Side-chain swaps in a nanobody against PTS sugar transporter subunit IIA

The target, PTS sugar transporter subunit IIA from Aerophobetes bacterium: MVRFSEILGKDCINLNLKSKKKKDTIRELVDLIYKAGKIKDPQKVEKELIEREKIGTTGIGGGIAVPHIMTKEISGTVMAFGRKKEGLDFDAIDGEPVKLIFLLIGPKGEEATHLRLLCRLSRFLHDTQFKKALTEAKREEDVIEAFKKKEEEEG

The starting nanobody, numbered sequentially along its chain: QVKLQESGGGLVQPGGSLRLSCASSVPLDDIVKMGWYRQAPGKQRELVAGILTDVMIEYADSVKGRFTISRDDAKNTVFLQMNSLTTEDTAVYYCNAGRLRGDTVEEYWGQGTQVTVSS

Co-folded model of the target and the binder:
Amino acid sequence: MVRFSEILGKDCINLNLKSKKKKDTIRELVDLIYKAGKIKDPQKVEKELIEREKIGTTGIGGGIAVPHIMTKEISGTVMAFGRKKEGLDFDAIDGEPVKLIFLLIGPKGEEATHLRLLCRLSRFLHDTQFKKALTEAKREEDVIEAFKKKEEEEG
Amino acid sequence: QVKLQESGGGLVQPGGSLRLSCASSVPLDDIVKMGWYRQAPGKQRELVAGILTDVMIEYADSVKGRFTISRDDAKNTVFLQMNSLTTEDTAVYYCNAGRLRGDTVEEYWGQGTQVTVSS
């Protein structure tokens, strides 16, 4: 099984997002994975993510958003994590600001892997200690270690 | 095997409402995605609404704001509330469910229920 700690690198973690609204936040994260060399066409990926948000917000409540797509633009799963401690407007279903944002991009044709990762991430995000670790992370490595610890507890 | 049974279709005037139901032969907690698709005569089957991982809901642009998908785990049933219907909504509506089996998603389809929007 693909592990979050193996696909999320420190070059795809931004602990101090600058954006205050959904579209700009998505662009900031897409730019992050572009600069990390994970995608070739950031404008197309951004457009696909924004189109996906229009059919239903991925601001799932509890200060969390999970923007996600499957696309032909990649050949392996790409993940990014962003944080804004002040919160940002992501149109979350509970009407609250979002502080933790997880970008998850899967290649077309790997739907089972993509769904399994979304289910697993959703499960991790119900753990208040895991959320606290991400909220209080001081360095990108702290985020990766939080995922490693959670994955080891899950087995 | 998962068996899906749709109901609630019928004839309705433009502007009217219908509620579709999809009963599952297995508990919904084994299902990672459920949704409604439709197929009008001469057209390809298209997504109408879906629920992923119990929390992520998707709608086709053409139905957003008019249709609402929901699930009732106690009844092993997924619903599609359809409001403000137009003739463009006329189609056979199919329930779809996806179950994870190893590295694949096994998909199951109902037999469909006809929705006709006509004066």

All structures and outcomes here are computed rather than measured, so any statement about binding is a prediction.

Step 1. Asp103Tyr scores below the starting design, which serves as the template. The binder's Asp103, in CDR3, only grazes Ala112 and Arg116 of a target helix, and the tyrosine variant has no reliable pose. A small acid may suit the neighbourhood of that arginine better than a bulky ring does.

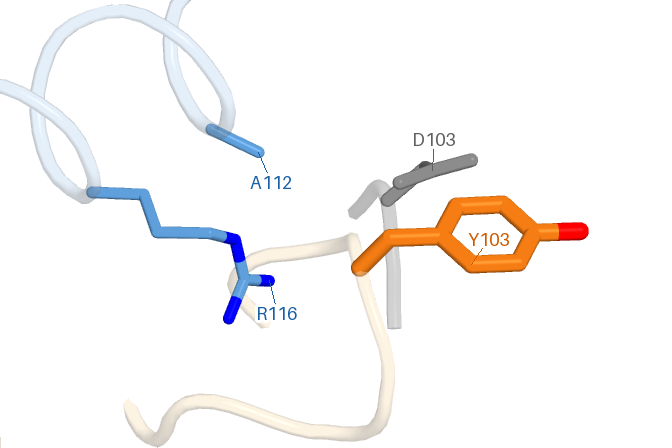
Asp103Tyr overlaid on the earlier pose near target Ala112 and Arg116, with the old side chain gray, the new one orange and target residues blue. Dashes in these pictures mark polar contacts in a single prediction; a bond that most other predictions lack is treated as absent in the text.

Step 2. Thr53Val scores above the template and replaces it. Both versions of this CDR2 residue rest against the target's Leu118 and Cys119. Valine keeps threonine's branched shape but has a methyl in place of the hydroxyl, which probably suits this nonpolar stretch of helix better.

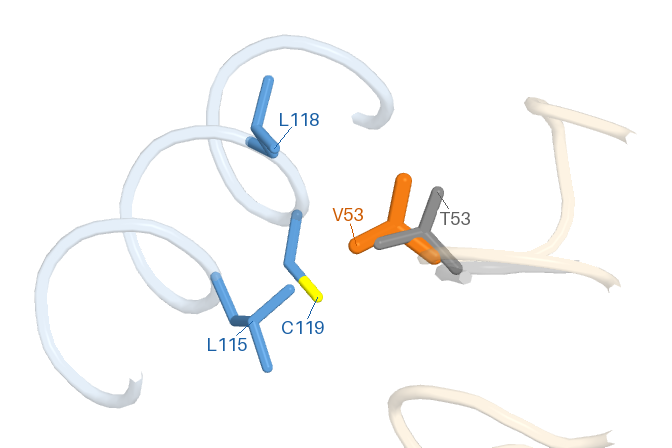
Thr53Val with target Leu115, Leu118 and Cys119.

Step 3. Lys33Tyr + Val53Leu + Glu107Asp falls far below the template. The swaps remove the salt bridge from CDR1 to the target's Glu111, enlarge the side chain facing its Leu118 and Cys119, and shorten a CDR3 acid that has no steady contact. No dependable pose emerges, and this step alone cannot divide the blame.

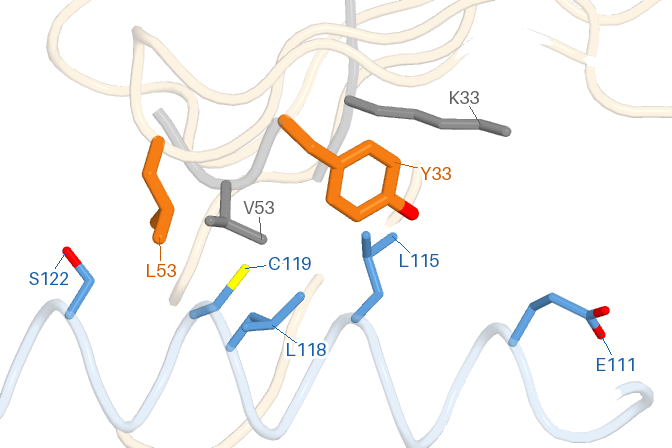
Val53Leu and Lys33Tyr with target Glu111, Leu115, Leu118, Cys119 and Ser122.

Step 4. With Val105Thr, the design scores below the template. The CDR3 valine lies against the target's Glu111 and Ala112, while the threonine variant cannot be placed with confidence. This is the chemistry of step 2 in reverse: the shape barely changes, so the added hydroxyl is the likely cost.

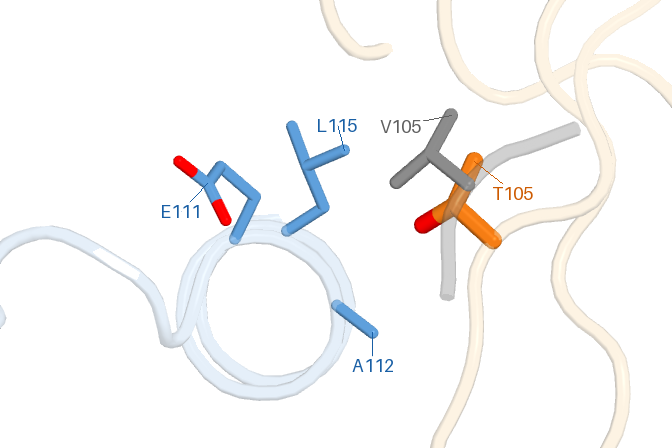
Val105Thr with target Glu111, Ala112 and Leu115.

Step 5. Lys33Tyr alone scores far below the template. The binder's lysine pairs with the target's Glu111, and neutral tyrosine cannot replace that charge. The modelled complex becomes uncertain, which suggests that the salt bridge is an anchor, although the ring may also fit poorly. This swap could by itself account for step 3.

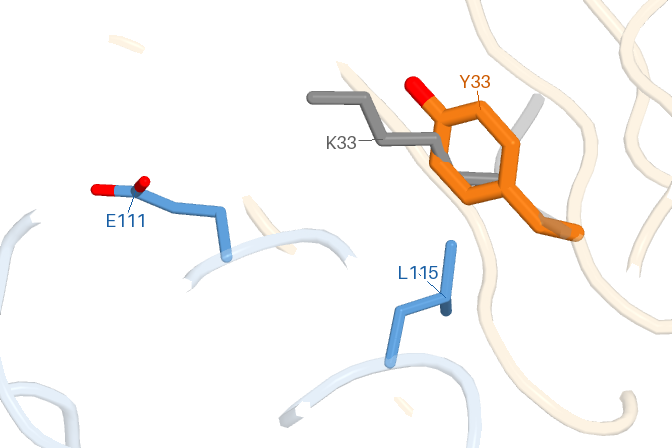
Lys33Tyr with target Glu111 and Leu115.

Step 6. Leu100Ser + Gly102Pro + Thr104Ser lands far below the template, with no trustworthy pose. In the template's CDR3, Leu100 packs against the target's Ala112 and Arg116, the Gly102 backbone hydrogen-bonds to that arginine, and Thr104 just brushes the alanine. Serine at 100 gives up nonpolar surface and proline restricts the backbone; either or both could be responsible.

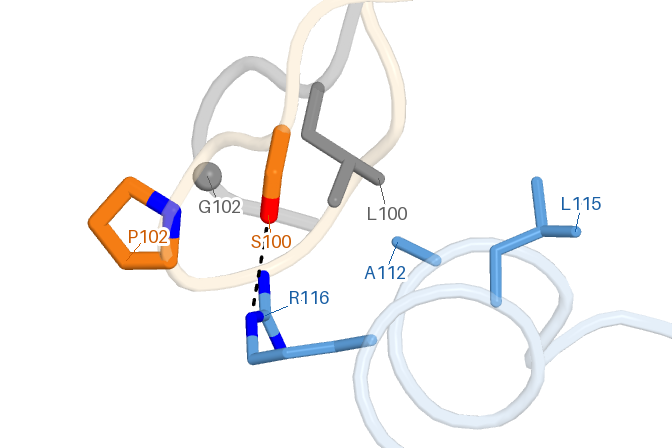
Leu100Ser and Gly102Pro with target Ala112, Leu115 and Arg116.

Step 7. Val105Gly puts the design far below the template. Glycine removes the side chain that covers the target's Glu111 and Ala112 and may also loosen CDR3, and the pose is left unresolved. The drop exceeds that with threonine, consistent with a need for bulk here as well as nonpolar character.

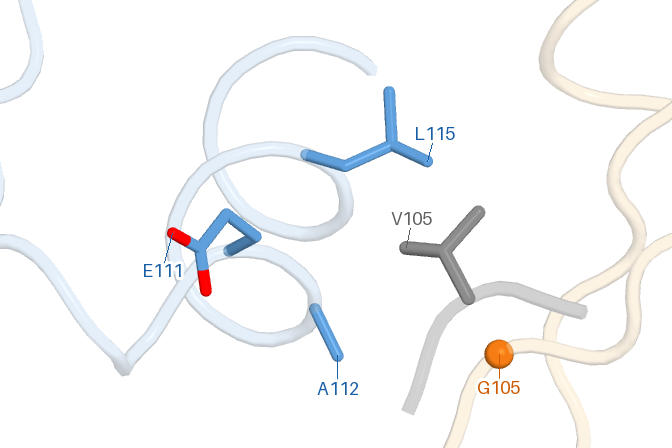
Val105Gly with target Glu111, Ala112 and Leu115.

Step 8. Glu58Leu + Leu100Tyr + Val105Pro scores far below the template. The binder's Glu58, in CDR2, packs against the target's Arg52 and Ile55 and forms a salt bridge with the arginine. That charge disappears just as both CDR3 side chains packed on the target's Ala112 are reshaped. With no credible pose, the three effects cannot be separated.

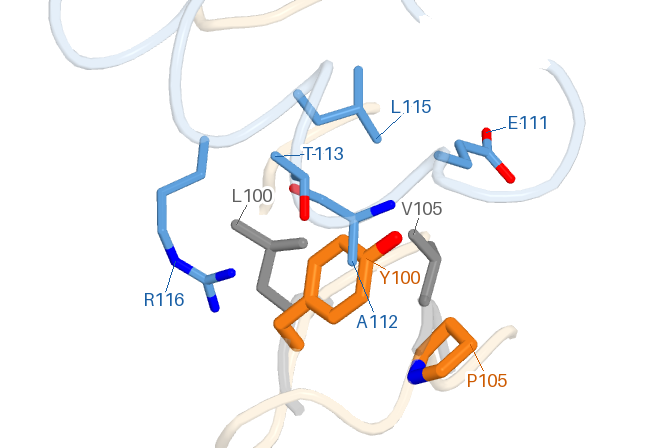
Leu100Tyr and Val105Pro overlaid on the earlier pose, with target Glu111, Ala112, Thr113, Leu115 and Arg116.

Step 9. Leu52Tyr scores above the template and is carried forward. Like leucine, the CDR2 tyrosine packs against the target's His68 and Leu115, but it adds hydrogen bonds to the target's Arg52 and His68. Elsewhere, the binder's Val32 gains contact with Leu115 and its Met56 with Ile60, while its Glu58 loses the salt bridge to Arg52. A ring with a polar tip seems well matched to this partly polar site, enough to outweigh the lost pairing.

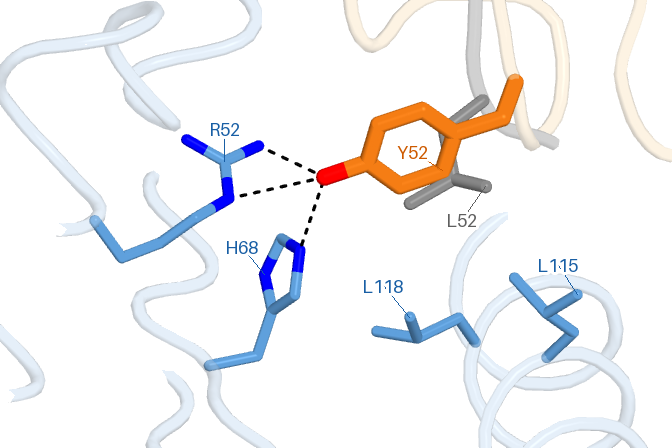
Leu52Tyr with target Arg52, His68, Leu115 and Leu118.

Step 10. Val53Glu + Ile57Lys + Tyr59Pro drops far below the template and yields no firm pose. All three swaps lie in CDR2. Glutamate brings charge to the target's nonpolar Leu118 and Cys119, lysine replaces a residue that skims its Ile55 and Gly56, and proline lacks the amide hydrogen that may support the backbone bond from binder position 59 to Ile55. Any of these might contribute.

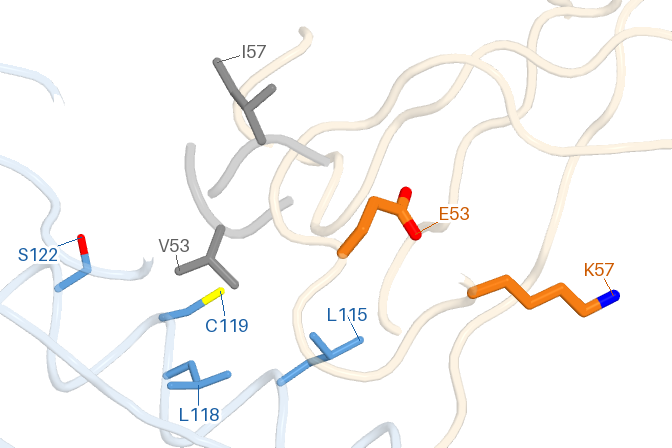
Val53Glu and Ile57Lys overlaid on the earlier pose, with target Leu115, Leu118, Cys119 and Ser122.

Step 11. On its own, Glu58Leu scores far below the template. The binder's glutamate has already lost its salt bridge and makes only glancing contact with the target's Ile55, yet the leucine variant has no reliable placement. The contacts do not explain so large a drop.

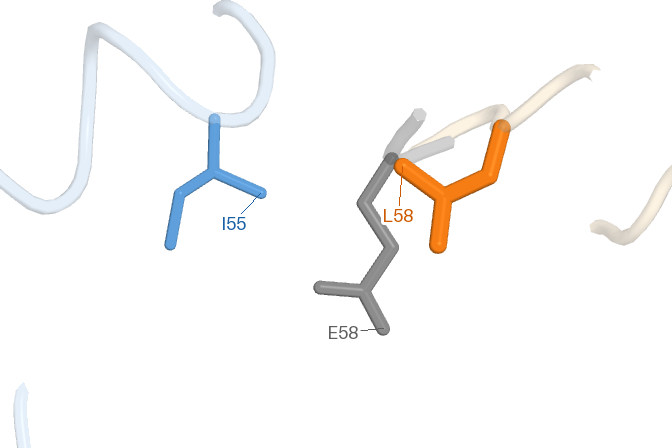
Glu58Leu with target Ile55.

Step 12. Val32Leu + Val53Phe + Thr104Phe comes in far below the template. The binder's Val32 sits against the target's Leu115, its Val53 against Leu118 and Cys119, and its Thr104 lightly against Ala112. Each swap adds bulk along the same target helix, so crowding is plausible, but the uncertain pose cannot show where.

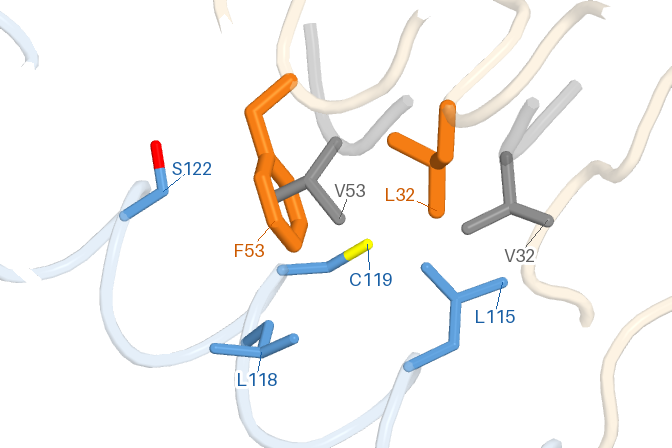
Val53Phe and Val32Leu with target Leu115, Leu118, Cys119 and Ser122.

Step 13. Tyr52Phe + Ile57His + Leu100Asn also scores far below the template, without a convincing pose. Phenylalanine lacks the hydroxyl for hydrogen bonding to the target's Arg52 and His68, histidine alters a marginal contact with its Ile55 and Gly56, and asparagine puts a polar group where leucine packs on its Ala112 and Arg116. The hydroxyl's own contribution is not isolated.

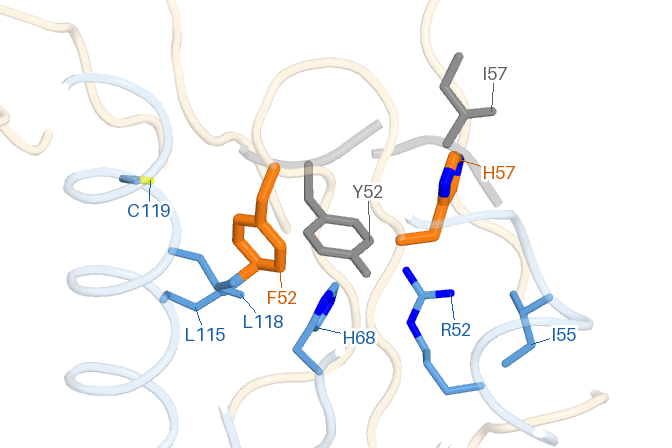
Tyr52Phe and Ile57His with target Arg52, Ile55, His68, Leu115, Leu118 and Cys119.

Step 14. Val32Leu + Tyr52Asp + Gly102Tyr leaves the design far below the template, and its pose is in doubt. Aspartate could in principle pair with the target's Arg52, but it lacks the reach and ring surface with which tyrosine covers His68 and Leu115. The other swaps add bulk at the target's Leu115 and Arg116, so the cause may be shared.

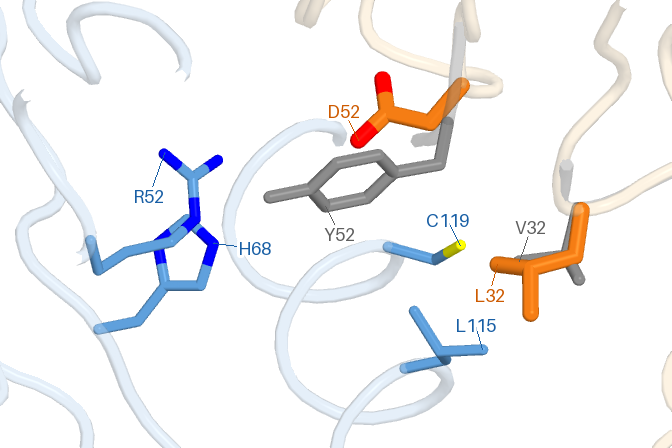
Tyr52Asp and Val32Leu overlaid on the earlier pose, with target Arg52, His68, Leu115 and Cys119.

Step 15. Tyr59Ala scores about level with the template, which is retained. Alanine makes the same backbone-to-backbone hydrogen bond with the target's Ile55 as tyrosine does. This binder position appears to contribute through its main chain, leaving the ring dispensable.

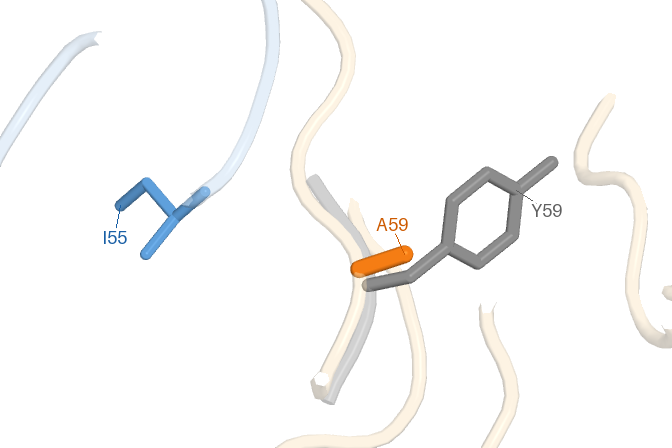
Tyr59Ala with target Ile55.

Step 16. Gly102Leu scores far below the template. The binder's glycine hydrogen-bonds through its backbone to the target's Arg116, and with leucine no secure pose is found. Unlike position 59, this backbone contact seems sensitive to the side chain, perhaps because the loop needs a conformation or close approach that glycine allows. Proline and tyrosine in steps 6 and 14 fit that reading, though neither is tested alone.

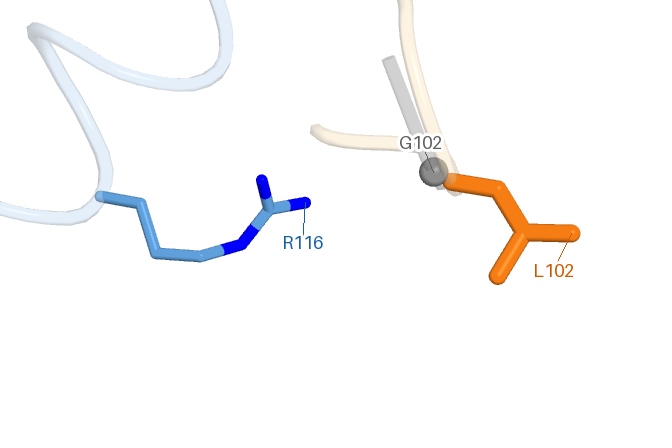
Gly102Leu with target Arg116.

Step 17. Val105Tyr scores below the template. The binder's valine packs against the target's Glu111 and Ala112, whereas tyrosine contacts Ala112 and Leu115, and the binder's Met56 loses its contact with the target's Ile60. The larger ring may shift how the nanobody sits. Together with threonine and glycine, it points to a preference for a compact nonpolar residue.

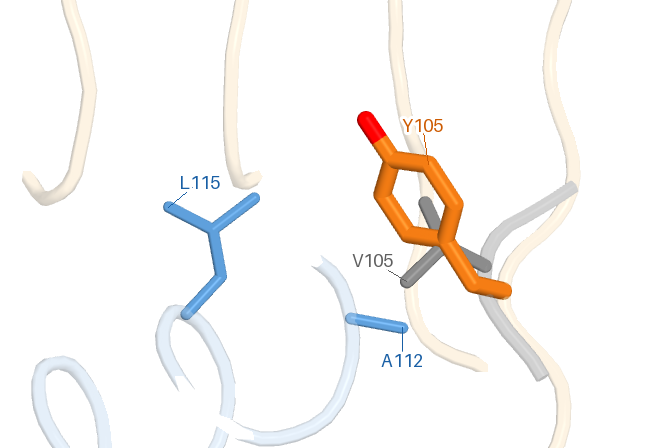
Val105Tyr with target Ala112 and Leu115, the old binder overlaid on the new pose.

Step 18. Ile31Leu + Met56Phe + Glu58Leu scores far above the template and takes its place. Binder position 31, in CDR1, has no steady contact before or after. The binder's Phe56 keeps methionine's contacts with the target's Thr58, Ile60, Val66 and His68 and also reaches Leu118, plausibly filling this largely nonpolar patch more completely. Its Leu58 packs against the target's Ile55, which glutamate only grazes. Since Glu58Leu alone scores far below the same template in step 11, its effect appears to depend on its companions. Phenylalanine is an attractive explanation, but no variant isolates it.

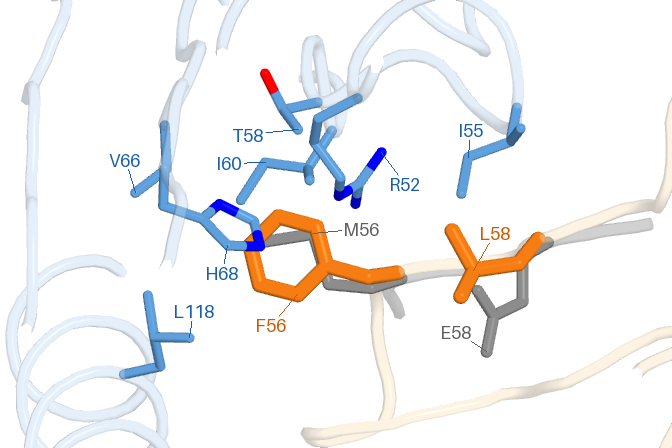
Met56Phe and Glu58Leu with target Arg52, Ile55, Thr58, Ile60, Val66, His68 and Leu118.

The best design overall carries Ile31Leu + Leu52Tyr + Thr53Val + Met56Phe + Glu58Leu. It scores far above the start, and its interface is predicted with confidence.

Its sequence is: QVKLQESGGGLVQPGGSLRLSCASSVPLDDLVKMGWYRQAPGKQRELVAGIYVDVFILYADSVKGRFTISRDDAKNTVFLQMNSLTTEDTAVYYCNAGRLRGDTVEEYWGQGTQVTVSS

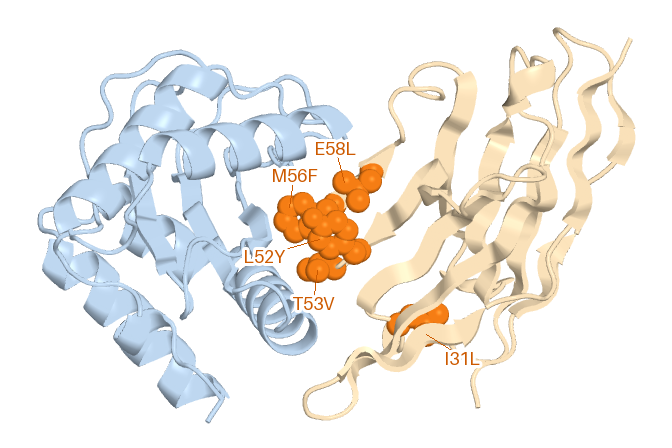
The whole final complex, with the target pale blue, the binder pale orange and side chains that differ from the start as orange spheres.

Against this target, the predictions favor a largely nonpolar CDR2 with well-placed polar contacts. Binder position 52 suits tyrosine, which packs on the target's His68 and Leu115 and hydrogen-bonds to its Arg52 and His68. Position 53 suits valine against Leu118 and Cys119. The binder's Phe56 over the patch around Ile60 and Val66, and its Leu58 on Ile55, are supported only as a set with Leu31. Binder position 59 bonds to the target's Ile55 through its backbone and tolerates alanine, while the binder's Val55 touches Ile60 and its framework Lys64 bonds to the backbone of Lys54.

Along the target helix from Glu111 to Cys119, the predictions favor keeping the binder's Lys33 for its salt bridge to Glu111, Gly102 for its backbone bond to Arg116, and compact, nonpolar Val105 against Glu111 and Ala112. The binder's Val32 and Leu100 add packing, though they are changed only alongside other residues. The models argue against replacing the charge at binder position 33 with a ring, adding bulk at 102 or 103, making 105 polar, tiny or aromatic, and introducing Leu58 by itself.